Biochemist: A lone tyrosine is the only aromatic residue at this site on our target, a DUF1491 family protein from Hyphomicrobiales. The binder is a nanobody, and both chains are numbered sequentially.

Target: MRLTSDFWCSAFMRQIRAEGGFAYLTRRGSQEAGAIFILFRRNDGFIDLYAPAPQSAYQGDQNYDDRQFMSVLLSSKEDVVVDKLEKELRFDPDLWLVEVENYNSNTLPHFVHVLNLE

Starting nanobody: QVKLQESGGGLVQPGGSLRLSCASSVPISRFYDIGWYRQAPGKQRELVAGIVFPRLKKYADSVKGRFTISRDDAKNTVFLQMNSLTTEDTAVYYCNAKDQKGRIEYDYWGQGTQVTVSS

Here is the predicted structure of the unmutated complex.
């Protein structure tokens, strides 16, 4: 059983802050199982948005308990990100949103499993 | 019961400024989307500006760079600063807020405040 969404978001934000970034919980979703979206605000002000990777993208040897992510928007303007998130919320009202800014890299840290499919 | 009350509308000359306020009877932190729409005579109601997921802002293309939305959670109030007004901005401006419980979205509207831009 993987971590609850509540606990995962808390641990994620703590680790980002420990590495000198700012992290915010901007939407609380379903405590146990809500999908987690990560909004990464790059240092140039543009945004990468990460969503849970679909199960079809998981490799058979990966740990079932780990949350895996994929980018669904890269270097996007805020209004594009809002439009995407509003559509996602209509599909899944239980989603969580965590925002990162002022991080010392323009990519998510390596402790987050990001699937780069191209 | 959620109640939204707009204020700050009025008559202003082209190039002028107005600041609209929307006071909420409940904490605005409760809403995932709060902002402003407007409706001119004979036109459909359109988005002007909104704050979503408390940290993200959206604006209609026609107002970008001239209007600024902000919020004060301690006062349960959302503001719209309108600068460089033109006659095309003449409309009734409505405060709108949305919250969500589970899969049900609740949508609240104020009564509106008239903004008239005229020489």
């Amino acid at each position: 059983m993987r971590l609850t969404s509540d606990f995962w978001c808390s641990a994620f934000m703590r680790q980002i802050r420990a590495e000198g970034g700012f992290a915010y919980l901007t939407r609380r979703g379903s405590q146990e199982a809500g999908a987690i979206f990560i909004l990464f605000r790059r240092n140039d002000g543009f945004i990468d948005l990460y969503a849970p990777a679909p199960q079809s993208a998981y490799q058979g040897d990966q740990n079932y308990d780990d949350r895996q992510f994929m980018s669904v928007l890269l270097s996007s303007k805020e209004d594009v990100v809002v439009d995407k998130l509003e559509k996602e919320l209509r599909f899944d009202p239980d989603l969580w949103l965590v925002e990162v800014e002022n991080y010392n890299s323009n990519t998510l840290p390596h402790f987050v499993h990001v699937l780069n499919l191209e | 019961q959620v109640k939204l009350q707009e204020s700050g509308g009025g008559l202003v000359q082209p190039g002028g400024s107005l600041r609209l306020s929307c006071a909420s009877s409940v904490p605005i932190s409760r809403f995932y989307d709060i902002g402003w729409y407007r409706q001119a005579p004979g036109k459909q109601r359109e988005l002007v500006a909104g704050i979503v997921f408390p940290r993200l802002k959206k604006y209609a293309d026609s107002v970008k760079g001239r209007f600024t939305i902000s919020r004060d959670d301690a006062k349960n109030t959302v503001f719209l600063q309108m600068n460089s007004l033109t006659t095309e901005d003449t409309a009734v401006y409505y405060c709108n807020a949305k919250d969500q419980k589970g899969r049900i979205e609740y949508d609240y509207w104020g009564q509106g405040t008239q903004v008239t831009v005229s020489s």

What surrounds that tyrosine?

Structural biologist: The target's Tyr24 lies on strands that also carry Glu99 and Glu101, and an acidic helical stretch presents Val82, Leu85 and Leu89. The nanobody meets both mainly through CDR2. All structures and binding effects here are computed estimates, still needing experimental confirmation.

Biochemist: Do R55L in CDR2 and Q100D in CDR3 make a better binder than the starting design, our first incumbent?

Structural biologist: No, a far worse one is predicted. The binder's Arg55 lies against the target's Tyr24 and Thr26 and forms salt bridges with Glu99 and Glu101, while its own Gln100 only grazes the target. The variant has no reliable placement. I suspect the lost salt bridges, but the changes come together.

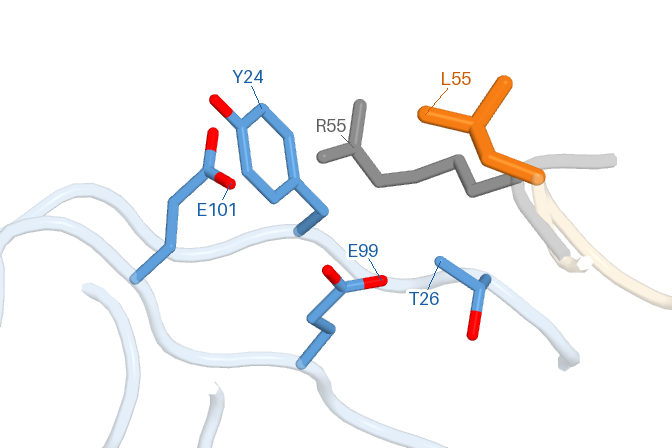
R55L overlaid on the earlier pose near target Tyr24, Thr26, Glu99 and Glu101, with the old side chain gray, the new orange and target residues blue. Dashes in these pictures mark polar contacts in a single prediction; some don't hold up in repeat predictions, and the text doesn't count them.

Biochemist: Is P54R, in CDR2, expected to enhance or reduce affinity?

Structural biologist: It is expected to enhance it. Proline hardly reaches the target's Thr26, whereas arginine rests against it and hydrogen-bonds to its backbone. That grip on the strand probably explains the gain, though neighbouring contacts shift too. This becomes the incumbent.

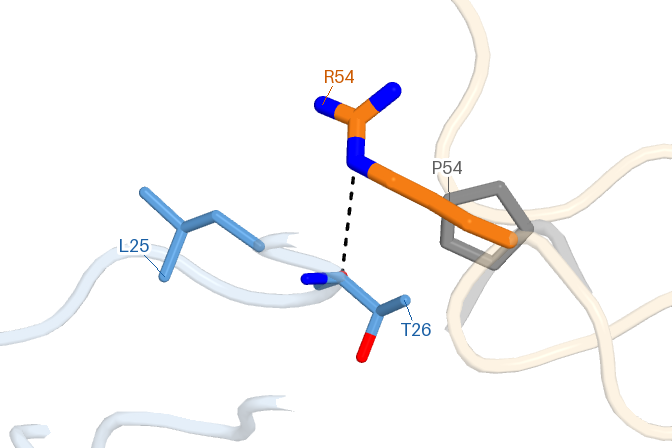
P54R beside target Leu25 and Thr26.

Biochemist: Does R30I, in CDR1, weaken binding?

Structural biologist: No, it strengthens predicted binding and is carried forward. Neither side chain touches the target consistently, so the contacts don't explain why.

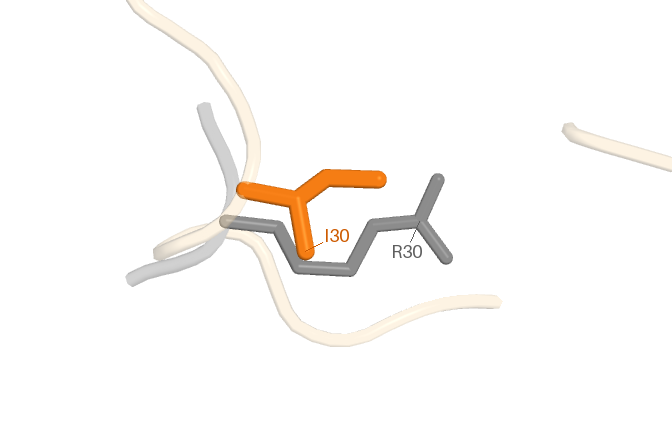
R30I, with no target residue close enough to draw.

Biochemist: Does the R55E variant show enhanced affinity over the incumbent?

Structural biologist: No, predicted affinity is greatly diminished. Arginine pairs with the target's Glu99 and Glu101, despite the target's Arg41 nearby. Glutamate would presumably be repelled by those acids, and no dependable pose emerges.

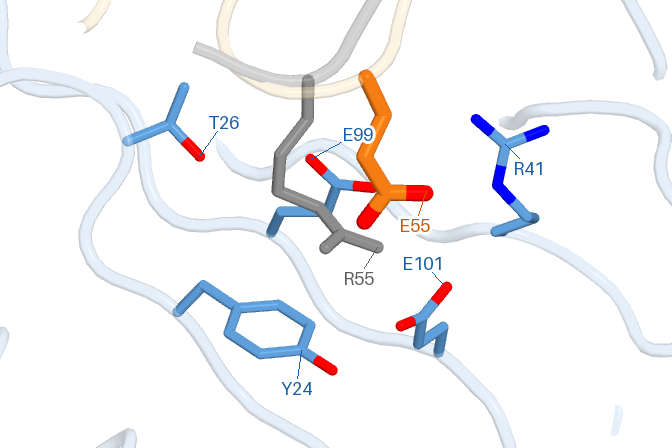
R55E among target Tyr24, Thr26, Arg41, Glu99 and Glu101.

Biochemist: What is the expected outcome of I28L, in CDR1?

Structural biologist: Likely comparable to the incumbent, which stays. Neither isomer makes lasting contact with the target, so there seems little to gain or lose.

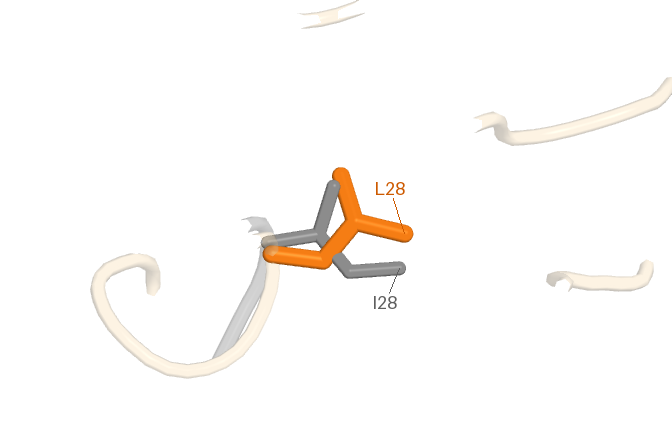
I28L, with no target residue within drawing range.

Biochemist: Is R55K favourable or unfavourable for binding?

Structural biologist: Strongly unfavourable, by prediction. Lysine keeps the charge, yet the complex becomes uncertain. I infer that arginine's reach and flat guanidinium matter, letting it engage the target's Glu99 and Glu101 while lying against Tyr24.

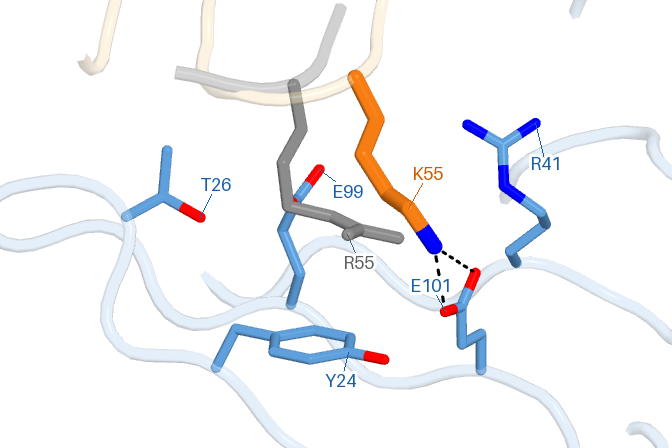
R55K among target Tyr24, Thr26, Arg41, Glu99 and Glu101.

Biochemist: Does L56I, in CDR2, make a better binder?

Structural biologist: No, the model gives a much worse one. Leucine nestles against the target's Leu39, Glu78 and Val82, between strand and helix. With isoleucine, no convincing pose appears. It is similarly hydrophobic but branches nearer the backbone, so shape probably matters.

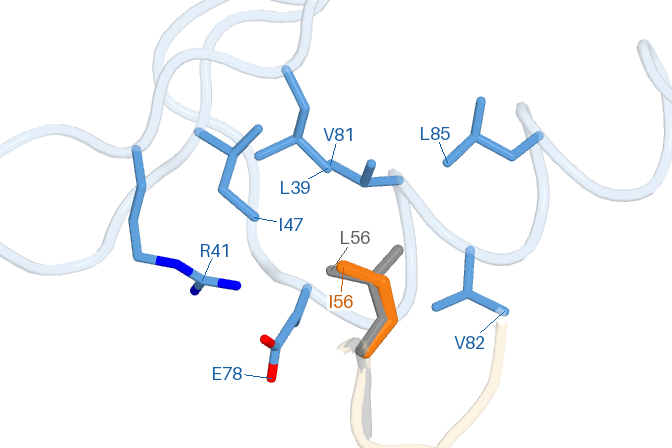
L56I overlaid on the earlier pose near target Leu39, Arg41, Ile47, Glu78, Val81, Val82 and Leu85.

Biochemist: Are V52Y and R54P, both in CDR2, expected to enhance or reduce affinity?

Structural biologist: They are expected to reduce it sharply. Tyrosine meets the target's Val82 as valine does, and proline still touches Thr26. But the binder's Phe53 loses the target's Leu97, and the binder's Lys58 swaps its salt bridge from Glu86 to Asp83 on the target helix. The loop may sit less well, though this variant can't apportion blame.

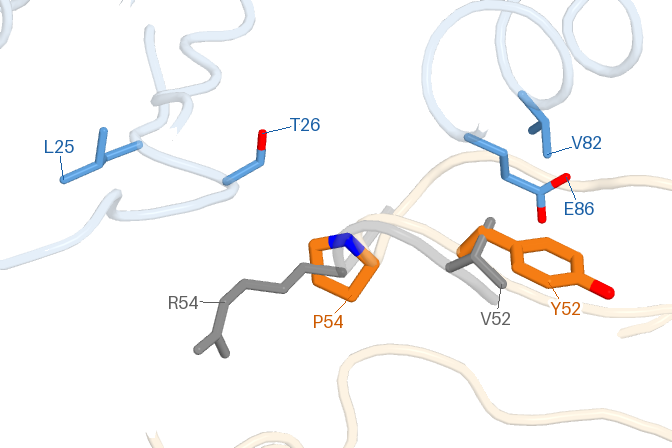
V52Y and R54P with target Leu25, Thr26, Val82 and Glu86.

Biochemist: Does R54P alone weaken binding?

Structural biologist: Yes, in the prediction it does. Arginine's contact with the target's Thr26 dwindles to a graze, and the binder's Asp33 comes near the like-charged target Glu86. This supports arginine here. The drop is smaller than the pair's, suggesting tyrosine adds a cost in that background.

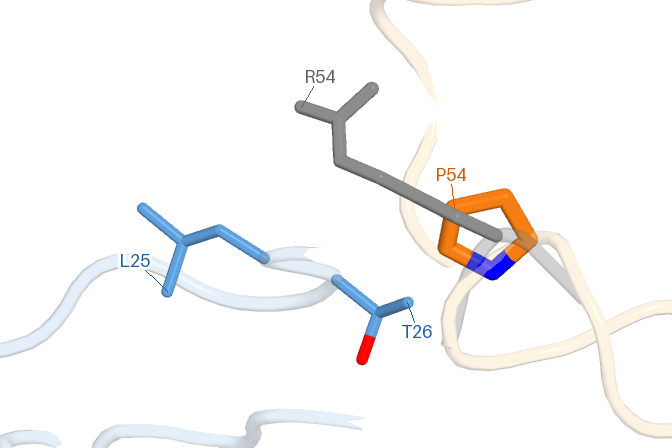
R54P beside target Leu25 and Thr26.

Biochemist: Does K58Y, in CDR2, show enhanced affinity over the incumbent?

Structural biologist: No, computed affinity is heavily diminished. Lysine forms a salt bridge with the target's Glu86, and the tyrosine variant finds no trustworthy pose. A flexible cation probably suits this acidic helix better than a bulky neutral ring.

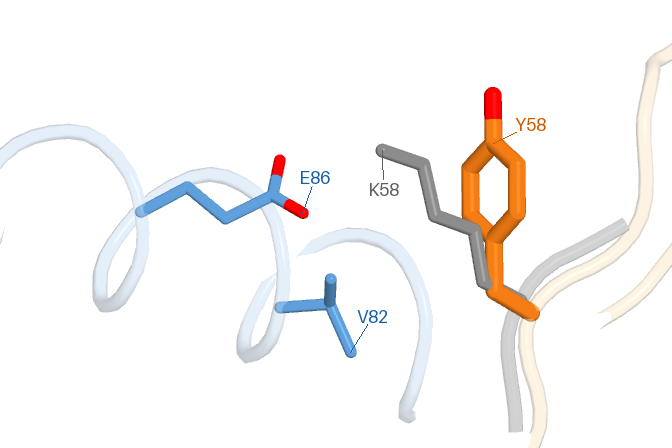
K58Y overlaid on the earlier pose near target Val82 and Glu86.

Biochemist: What is the expected outcome of V52I with F53T, in CDR2?

Structural biologist: Likely much impaired. Isoleucine keeps the target's Val82 and adds Glu86. Phenylalanine, however, spans the target's Leu85, Glu86, Leu89 and Leu97, of which threonine retains only Leu97. Uncovering that hydrophobic patch is the likelier cause, though neither change is isolated.

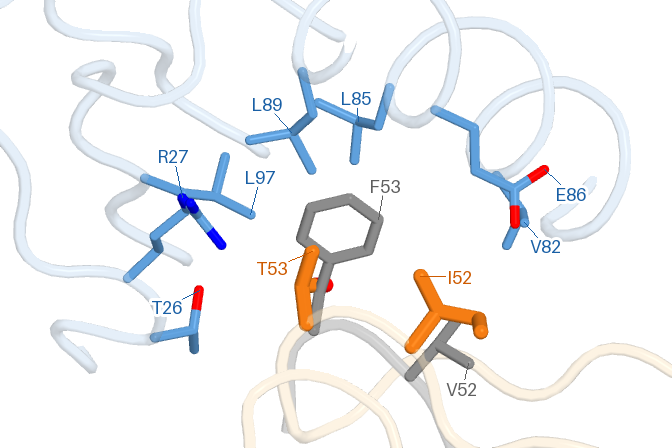
V52I and F53T with target Thr26, Arg27, Val82, Leu85, Glu86, Leu89 and Leu97.

Biochemist: Is V52Y with K98R, in CDR3, favourable or unfavourable?

Structural biologist: Favourable in the model, and both enter the incumbent. Tyrosine keeps the contact with the target's Val82, and the binder's Lys58 moves from the target's Glu86 to bridge Asp83 and rest on Asp79. Neither lysine nor arginine at binder position 98 makes steady contact here. Tyrosine's effect may depend on its partners, since the binder now has Arg54 and Arg98, but the credit can't be divided.

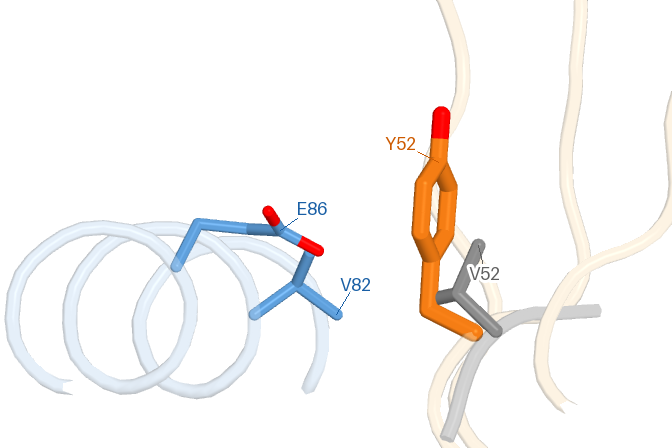
V52Y beside target Val82 and Glu86.

Biochemist: Does L56S make a better binder?

Structural biologist: No, a far worse one is expected, with no credible pose. Small, polar serine presumably can't fill leucine's place against the target's Leu39, Glu78 and Val82. With the isoleucine result, that suggests both bulk and shape count.

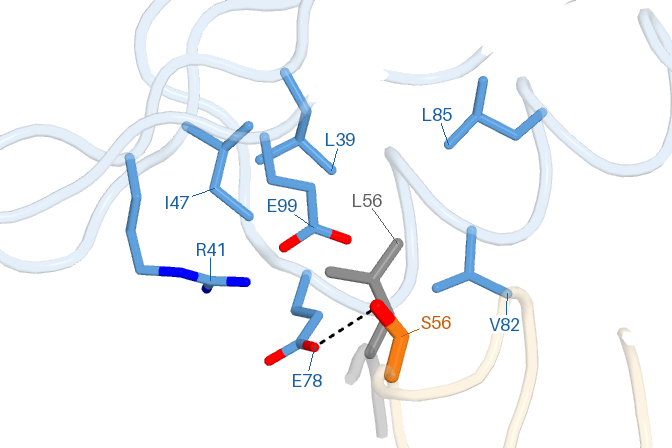
L56S among target Leu39, Arg41, Ile47, Glu78, Val82, Leu85 and Glu99.

Biochemist: Are D33A in CDR1 and K57R in CDR2 expected to enhance or reduce affinity?

Structural biologist: They are expected to enhance it, and both are kept. Alanine removes a negative charge near the target's Glu86. Where lysine only skims the target's Glu78 and Asp79, Arg57 makes a backbone hydrogen bond with Glu78. The binder's Tyr32 and Gln100 also settle on the target's Leu89, though some other contacts lapse. Less repulsion and the new bond are both plausible contributors.

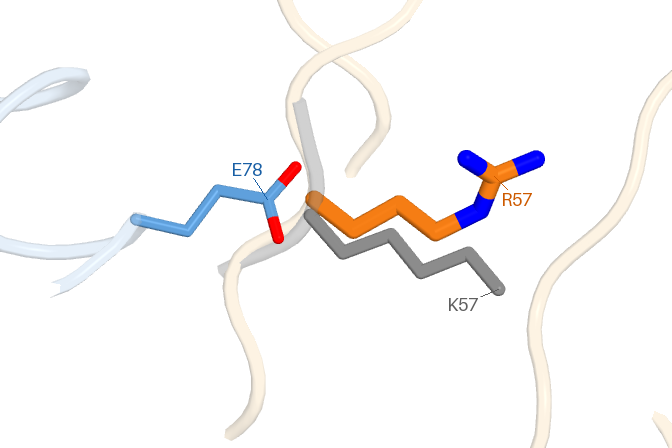
K57R beside target Glu78.

Biochemist: Do F53M and R55Q weaken binding?

Structural biologist: Yes, severely, by prediction. Methionine holds the target's Leu89 and Leu97 but loses Arg27 and Leu85. Glutamine offers only a hydrogen bond to the target's Glu101 in place of arginine's salt bridges and packing. The binder's Arg54 leaves the target's Thr26 to take over Tyr24, Glu99 and Glu101, apparently without making up the loss. Either change could be responsible.

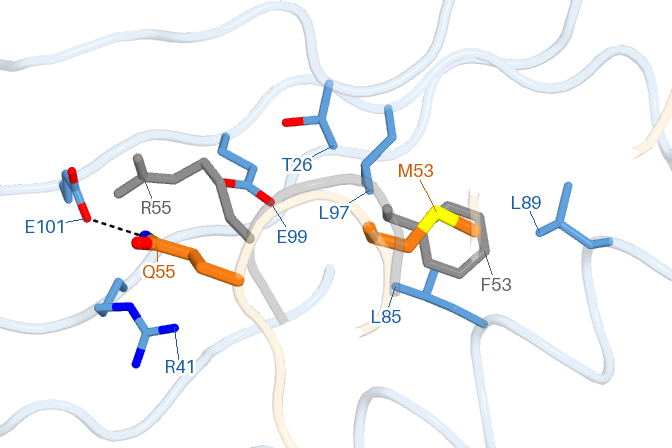
F53M and R55Q with target Thr26, Arg41, Leu85, Leu89, Leu97, Glu99 and Glu101.

Biochemist: Does Y52F with R98N show enhanced affinity over the incumbent?

Structural biologist: No, modelled affinity is diminished. Phenylalanine matches tyrosine's contacts with the target's Val82 and Glu86. But the binder's Arg98 by now forms a salt bridge with that glutamate, which asparagine loses. That seems the likelier cause, though the missing hydroxyl could also matter.

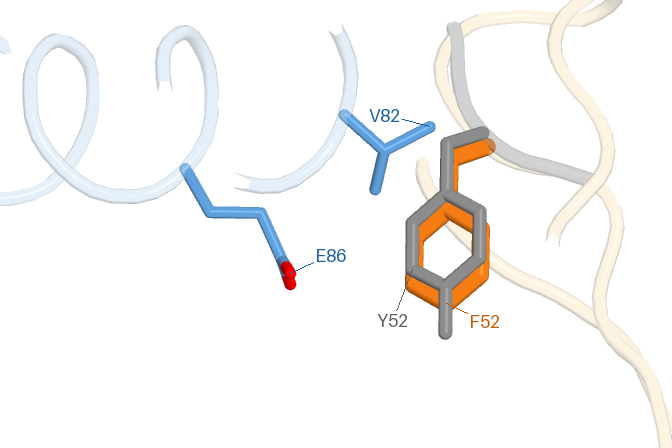
Y52F beside target Val82 and Glu86.

Biochemist: What is the expected outcome of R57K with Q100L?

Structural biologist: Likely comparable, so the incumbent stays. Lysine gives up the backbone hydrogen bond with the target's Glu78, while leucine keeps glutamine's contact with the target's Leu89 and adds Pro93. The effects may cancel, or both may be small.

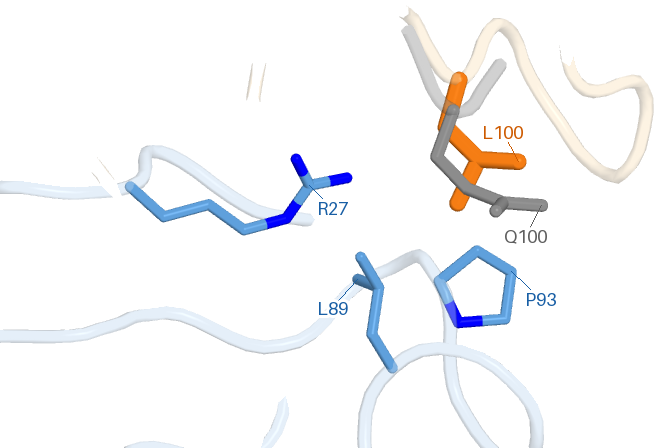
Q100L near target Arg27, Leu89 and Pro93.

Biochemist: Which design is best overall?

Structural biologist: The one carrying R30I, D33A, V52Y, P54R, K57R and K98R. It is predicted to bind far better than the start, with a confidently modelled interface.

Final nanobody: QVKLQESGGGLVQPGGSLRLSCASSVPISIFYAIGWYRQAPGKQRELVAGIYFRRLRKYADSVKGRFTISRDDAKNTVFLQMNSLTTEDTAVYYCNARDQKGRIEYDYWGQGTQVTVSS

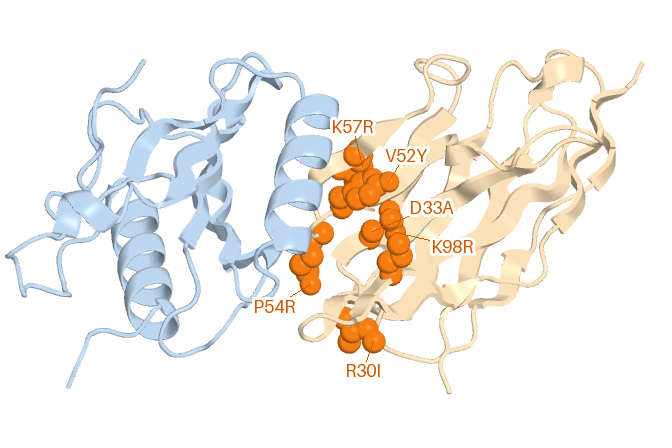
The final complex, with the target pale blue, the binder pale orange and side chains that differ from the start as orange spheres.

Biochemist: What does this target want from a binder?

Structural biologist: The predictions favour a closely fitted CDR2. They prefer Arg55 for the target's Tyr24, Glu99 and Glu101, Leu56 against its Leu39 and Val82, and Arg54 on its Thr26. Binder Phe53 covers the target's Leu85, Leu89 and Leu97, although its replacements only appear alongside other changes.

Along the acidic helix, they favour positive side chains: binder Lys58 for the target's Asp83 and, less certainly, binder Arg98 for its Glu86. Framework Lys64 also pairs with the target's Asp79. Binder Tyr52, Ala33 and Arg57 help only as members of pairs, and Ile30 helps for no visible reason.

The predictions argue against proline at binder position 54, tyrosine at 58 and probably an acid near the target's Glu86. They also argue against replacing the binder's Arg55 or Leu56, even with relatives as close as lysine and isoleucine.